User: The target is a YbhB/YbcL family Raf kinase inhibitor-like protein from an Alphaproteobacteria bacterium.

Target sequence: MRALILGAALAAAATPALAEFKLSSTNVKSGSPMAMAQVLGSCNGQNVSPALTWSGEPAGTQSFALTMVDTDAQNGRGWWHWSVFNIPASVHALAAGAGSEGSKDLPAGAIQGRTDFGFSHYGGPCPPASDHAHHYEITIYALKVQSLPLGETASGAQVGRSLGANTLATAKIVGRYGRSK

Starting minibinder: MEEKELREILKGAKNADEQFKRLIEAMKYLKREKEENGASLEELKEAKEEVKKRLSPEKQLAMEYFFHNEFGE

Predicted starting complex, target first:
């Protein structure tokens, strides 16, 4: 009797893990206090928009948008501190201060919308001194269109509606800031 | 509290950023009136309304925001 030895080497093909859409910052560690560098000038800050990097967007991404919203303001209705849209799909970073007044460091084609302060650039945290620290949600949006039909006077509500229609994925970090009494 | 001073602070703003800076100056004036001259909350609210008359609607919202943040109203 000859025993048949079946030696089949099964090569386990590792399925490549899909990259997660991620947002990070050297200036804002998610869940941590924001630095005075990012704080609004009228609150004794430097009003320097955070440096941001992102990666892992889904296939079909044609552009990005970025927002910063204080989700605790106005009894939870929020306060739009910053919006940037029409960021080219080839761009994966904003330098520190790219959104600040007078900056020339925004990517070509990118537009800043109107904040709830009434100007169209980054406006840093300045919550009530009597409140606990507020949460500042910084969100990157991967969009299925190359551009939104909006200009620099677009309100937070207008930007938010246009994002809702066009978003493939989001990633966020949350900074906190509270004023001393 | 002097309405003339508030009018001079807001006079001549040419664009959105200038108007925002003038709003912040008006807020500093109101804070000084409370801290140094004992202005009542009612007096501060009246001055707030005078400031708002000279602001665009977007800046009126920002005035309410900063007033609430500084005075709790």
């Amino acid at each position: 009797m000859r025993a048949l030895i079946l030696g089949a080497a099964l090569a386990a093909a590792a399925t490549p893990a899909l990259a997660e859409f991620k947002l990070s910052s050297t200036n804002v560690k998610s869940g941590s206090p924001m630095a005075m560098a990012q704080v609004l000038g009228s609150c004794n800050g430097q009003n320097v928009s955070p440096a941001l990097t992102w990666s892992g967007e889904p296939a079909g991404t044609q552009s990005f948008a970025l927002t910063m919203v204080d989700t605790d303001a106005q009894n939870g209705r929020g306060w739009w501190h910053w919006s940037v849209f029409n960021i080219p799909a080839s761009v994966h970073a904003l330098a520190a201060g790219a959104g600040s007044e007078g900056s020339k460091d925004l990517p070509a084609g990118a537009i800043q919308g109107r904040t709830d302060f009434g100007f169209s650039h980054y406006g840093g945290p300045c919550p009530p001194a009597s409140d606990h620290a507020h949460h500042y949600e910084i969100t990157i949006y991967a969009l299925k269109v190359q551009s939104l039909p909006l200009g620099e006077t677009a309100s937070g509500a207008q930007v938010g509606r246009s994002l809702g229609a066009n978003t493939l994925a989001t990633a966020k970090i949350v900074g906190r800031y509270g004023r001393s009494k | 509290m002097e309405e003339k001073e508030l009018r001079e602070i807001l006079k001549g703003a040419k664009n959105a950023d200038e108007q925002f800076k003038r709003l912040i100056e008006a807020m500093k004036y109101l804070k000084r009136e409370k801290e140094e001259n004992g202005a009542s909350l009612e007096e501060l609210k009246e001055a707030k309304e005078e400031v708002k008359k000279r602001l665009s609607p977007e800046k009126q919202l920002a005035m309410e925001y900063f007033f609430h943040n500084e005075f709790g109203e």

Reply: All structures and binding effects here are computed, and would need experiments to confirm them.

User: What happens on changing binder tyrosine 65 to glutamine?

Reply: Tyr65, on helix 4, rests against the target's Trp79 and Phe117. The variant is predicted to bind more weakly. It has no reliable placement, probably because glutamine cannot replace a ring among aromatic neighbors.

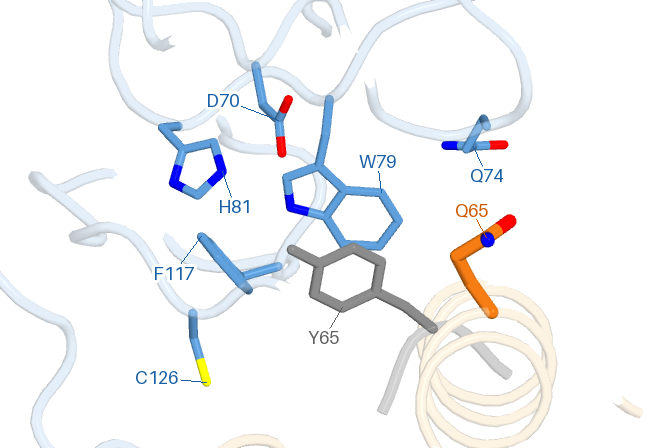
Tyrosine 65 to glutamine, with the old side chain gray, the new one orange and target residues, including Trp79 and Phe117, blue. In every panel, a dashed line is a polar contact in that particular model; a bond that most other predictions lack is treated as absent in the text.

User: And phenylalanine 66 to glutamine?

Reply: Phe66, next along the helix, touches the target's Leu40 and Phe117. This is a predicted loss. The binding arrangement becomes uncertain, and a polar amide likely suits this greasy patch poorly.

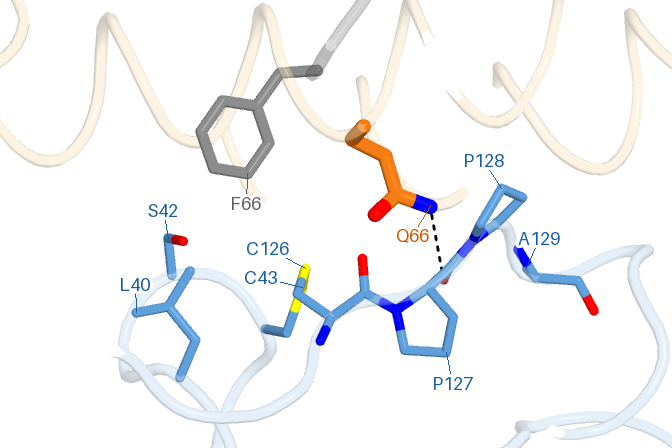
Phenylalanine 66 to glutamine, near target Leu40 and Cys126.

User: What about leucine 61 to methionine?

Reply: Leu61, also on helix 4, lies against target Trp79. Predicted binding is about the same, so the edit is not kept. Methionine retains that contact and reaches target Asp116, but presumably offers a charged group little.

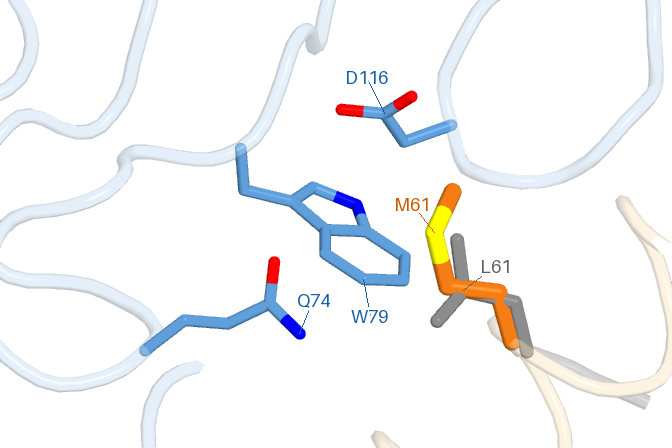
Leucine 61 to methionine, near target Trp79 and Asp116.

User: How does alanine 16 to valine fare?

Reply: Ala16, on helix 2, only grazes target Gly118. The variant is expected to be a weaker binder. No dependable complex emerges, so crowding by the branched side chain is only a possibility.

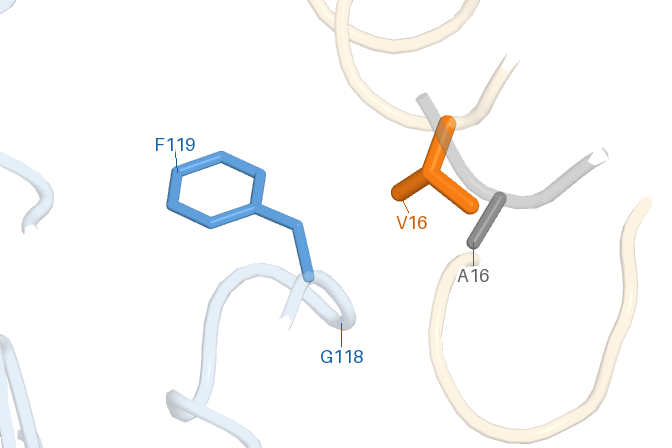
Alanine 16 to valine, beside target Gly118 and Phe119.

User: What does tyrosine 65 to isoleucine do?

Reply: It removes the ring lying on target Trp79 and Phe117, and the result is a predicted loss. The binder's position is unresolved. Taken with glutamine, this suggests the site needs a broad aromatic surface, beyond simple hydrophobicity.

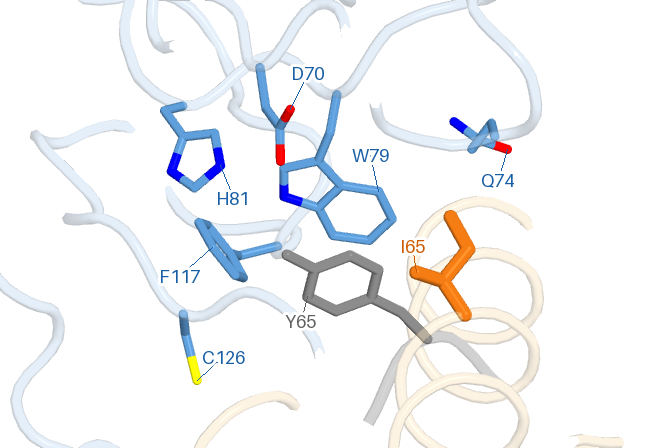
Tyrosine 65 to isoleucine, near target Trp79 and Phe117.

User: And asparagine 69 to leucine?

Reply: Asn69, on helix 4, hydrogen bonds to the target's backbone at Cys126 and touches its Pro128. This variant is predicted to bind more weakly. Its contacts are uncertain, but leucine is similar in size and cannot form that bond, which may explain the loss.

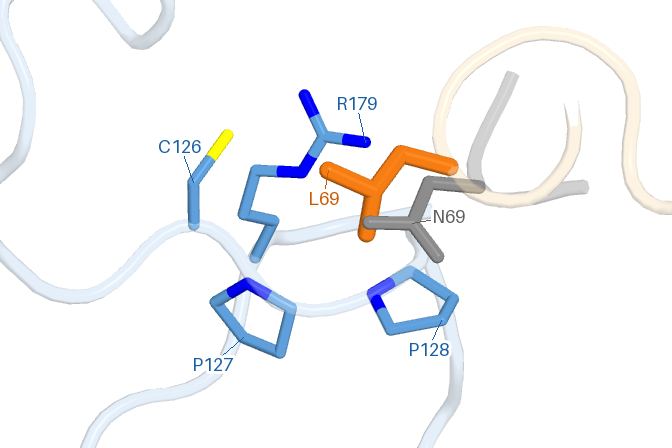
Asparagine 69 to leucine, beside target Cys126, Pro127 and Pro128.

User: What about phenylalanine 20 to tyrosine?

Reply: Phe20, on helix 2, nestles against target Phe117 and Phe119. Predicted binding is essentially unchanged, and phenylalanine stays. Tyrosine keeps both contacts, while binder Asp17 loses its hydrogen bond to target His121. The shared ring seems to do the work.

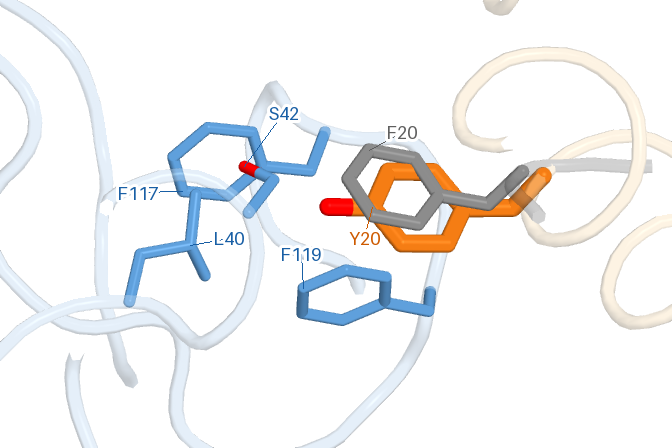
Phenylalanine 20 to tyrosine, with target Phe117 and Phe119.

User: How about phenylalanine 66 to methionine?

Reply: Replacing the ring that meets target Leu40 and Phe117 gives a predicted loss. The variant has no trustworthy placement. Methionine is nonpolar but perhaps too flexible here. The starting sequence remains the best design so far.

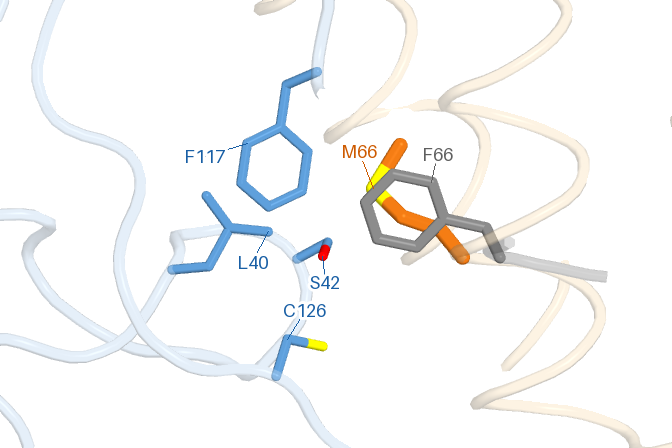
Phenylalanine 66 to methionine, near target Leu40 and Phe117.

User: What comes of leucine 61 to lysine?

Reply: Leu61 leans on target Trp79. The variant is predicted to bind more tightly and becomes the best design so far. Lysine keeps that contact and adds a salt bridge to target Asp116. Methionine reaches the same residues without benefit, so the positive charge is the likely cause.

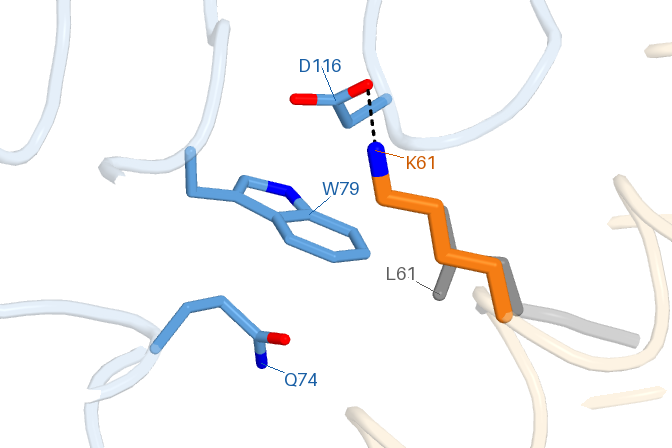
Leucine 61 to lysine, with target Trp79 and Asp116.

User: With Lys61 in place, what about phenylalanine 66 to leucine?

Reply: In this design, Phe66 touches target Phe117. The edit is a predicted gain and is carried forward. Leucine meets target Leu40 and Cys126. Binder Phe20 leaves target Phe117 for Glu101 and His121, and binder Leu23 reaches target Phe119. Binder Asp17 loses both its bond to target His121 and its closeness to the like-charged Glu101. A compact, branched hydrophobe may fit better than the ring, flexible methionine or polar glutamine.

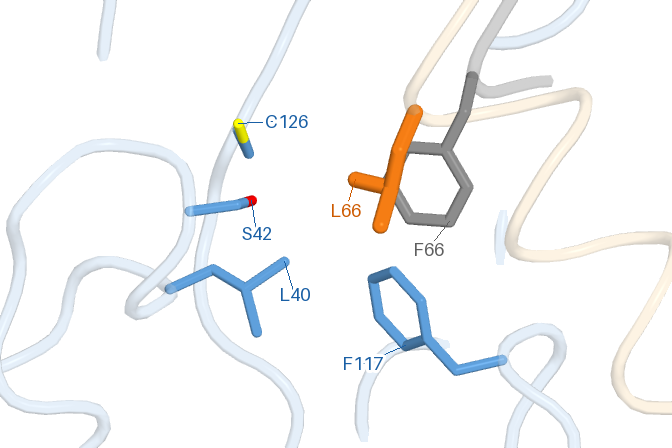
Phenylalanine 66 to leucine, near target Leu40, Phe117 and Cys126.

User: And phenylalanine 20 to valine?

Reply: Phe20 now contacts the target's Leu40, Glu101, Phe119 and His121. This variant is expected to be a far weaker binder. Valine makes no lasting contact, and binder Leu23, Ile24 and Met27 lose contacts too, although the backbone of binder Asn69 gains a hydrogen bond to target Arg179. The large ring probably anchors helix 2.

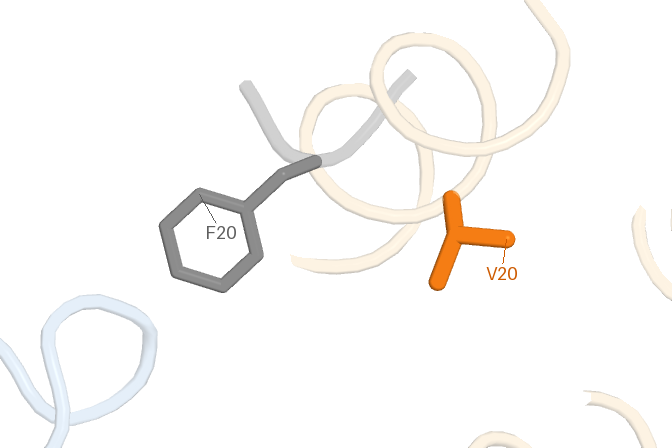
Phenylalanine 20 to valine, with the earlier binder superimposed on the new pose.

User: What does aspartate 17 to serine do?

Reply: Asp17, on helix 2, just brushes target His121 here. The outcome is a predicted loss. Serine hydrogen bonds to target Glu101 and His121, and binder Lys21 gains a salt bridge to that glutamate. Binder Phe20 returns to target Phe117, while binder Ala16 replaces Leu23 against target Phe119. These contacts do not readily explain the result.

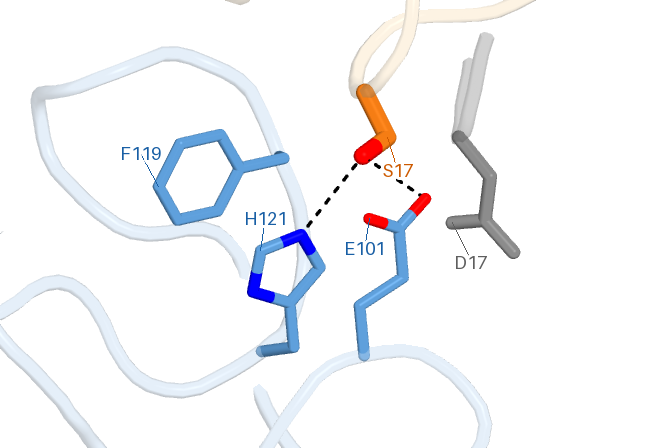
Aspartate 17 to serine, near target Glu101 and His121.

User: How does glutamate 58 to histidine fare?

Reply: Glu58, on helix 4, lies against target Arg114. Predicted binding holds about level, so glutamate stays. Histidine touches and hydrogen bonds to the arginine, while binder Lys28 loses contact with target Ser42. Either polar partner appears acceptable.

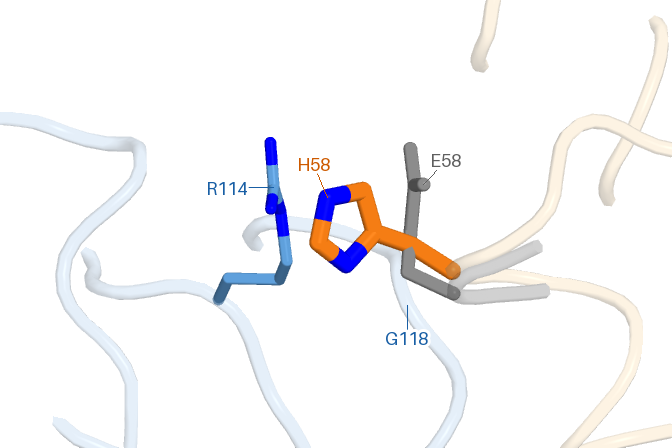
Glutamate 58 to histidine, beside target Arg114 and Gly118.

User: What about glutamate 70 to aspartate?

Reply: Glu70, on helix 4, forms a salt bridge with target Arg179. The variant is predicted to bind much more weakly. It cannot be placed with confidence. Aspartate keeps the charge but is one carbon shorter, so reach likely matters.

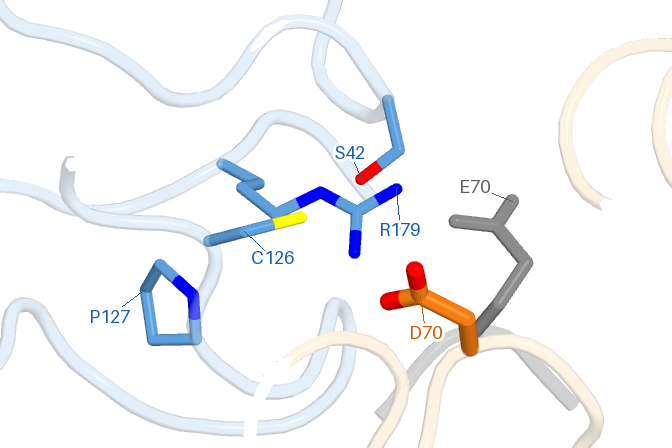
Glutamate 70 to aspartate, overlaid on the earlier design's pose, near target Pro127 and Arg179.

User: And alanine 62 to valine?

Reply: Ala62, on helix 4, sits against target Phe117. This is a large predicted gain, and Val62 joins Lys61 and Leu66 in the best design so far. Valine touches the same ring and the binder shifts. Its Ala16 replaces Leu23 against target Phe119, and its Phe20 leaves target Glu101 and His121. Binder Asp17 again bonds to that histidine, close to the glutamate. The added methyl groups plausibly fill spare room and seat the binder better.

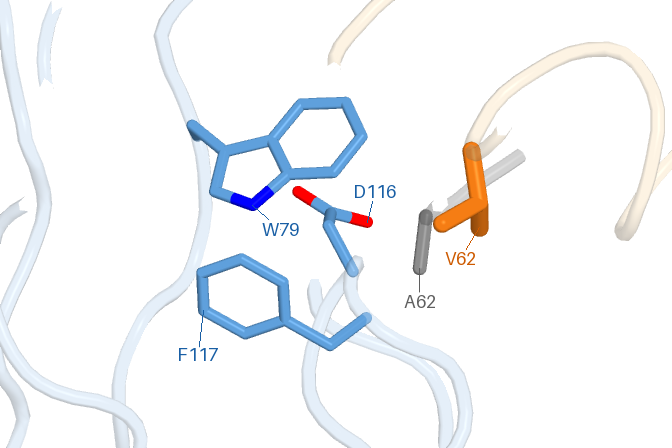
Alanine 62 to valine, with target Trp79, Asp116 and Phe117.

User: With Val62 present, what does aspartate 17 to serine do?

Reply: Asp17 now hydrogen bonds to target His121, near the negative charge of target Glu101. The variant is expected to be a weaker binder, so aspartate stays. Serine bonds to both residues and removes the apparent repulsion, leaving the loss unexplained by contacts.

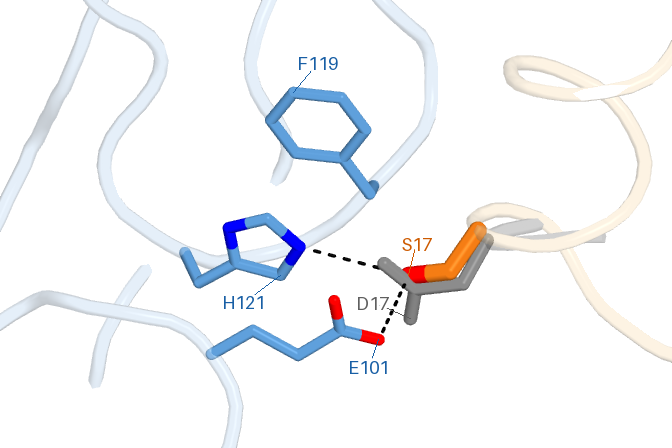
Aspartate 17 to serine, beside target Glu101, Phe119 and His121.

User: Which design is best overall?

Reply: It combines leucine 61 to lysine, phenylalanine 66 to leucine and alanine 62 to valine, and is predicted to bind far more tightly than the start, with a confidently modelled interface.

Final sequence: MEEKELREILKGAKNADEQFKRLIEAMKYLKREKEENGASLEELKEAKEEVKKRLSPEKQKVMEYLFHNEFGE

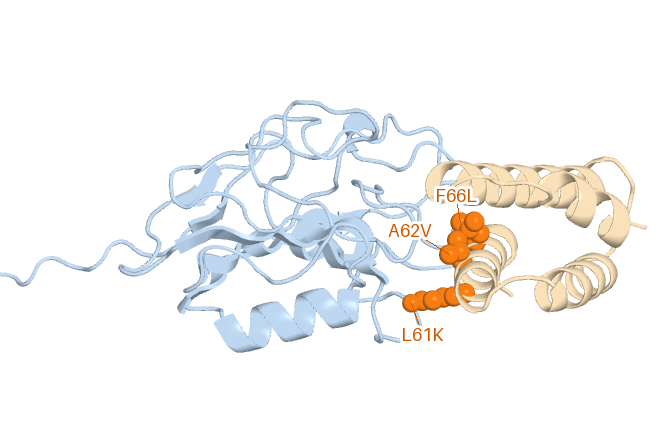
The final complex, with the target pale blue, the binder pale orange and side chains that differ from the start as orange spheres.

User: What does this target want from a binder?

Reply: The predictions favor covering the target's Trp79, Phe117 and Phe119 with aromatic rings at binder positions 20 and 65 and valine at 62. Leucine does best of the residues tried at 66, though it is not among the final design's main contacts.

Around that core, they favor polar groups with the right charge and reach: binder Lys61 for target Asp116, binder Glu70 for target Arg179, and binder Asn69 for the target's backbone at Cys126. Position 58, facing target Arg114, accepts glutamate or histidine.

On the binder, they disfavor removing the rings at 20 or 65, glutamine or methionine at 66, leucine at 69, a shorter acid at 70 and valine at 16. They also prefer aspartate to serine at 17, a reminder that extra hydrogen bonds need not mean tighter predicted binding.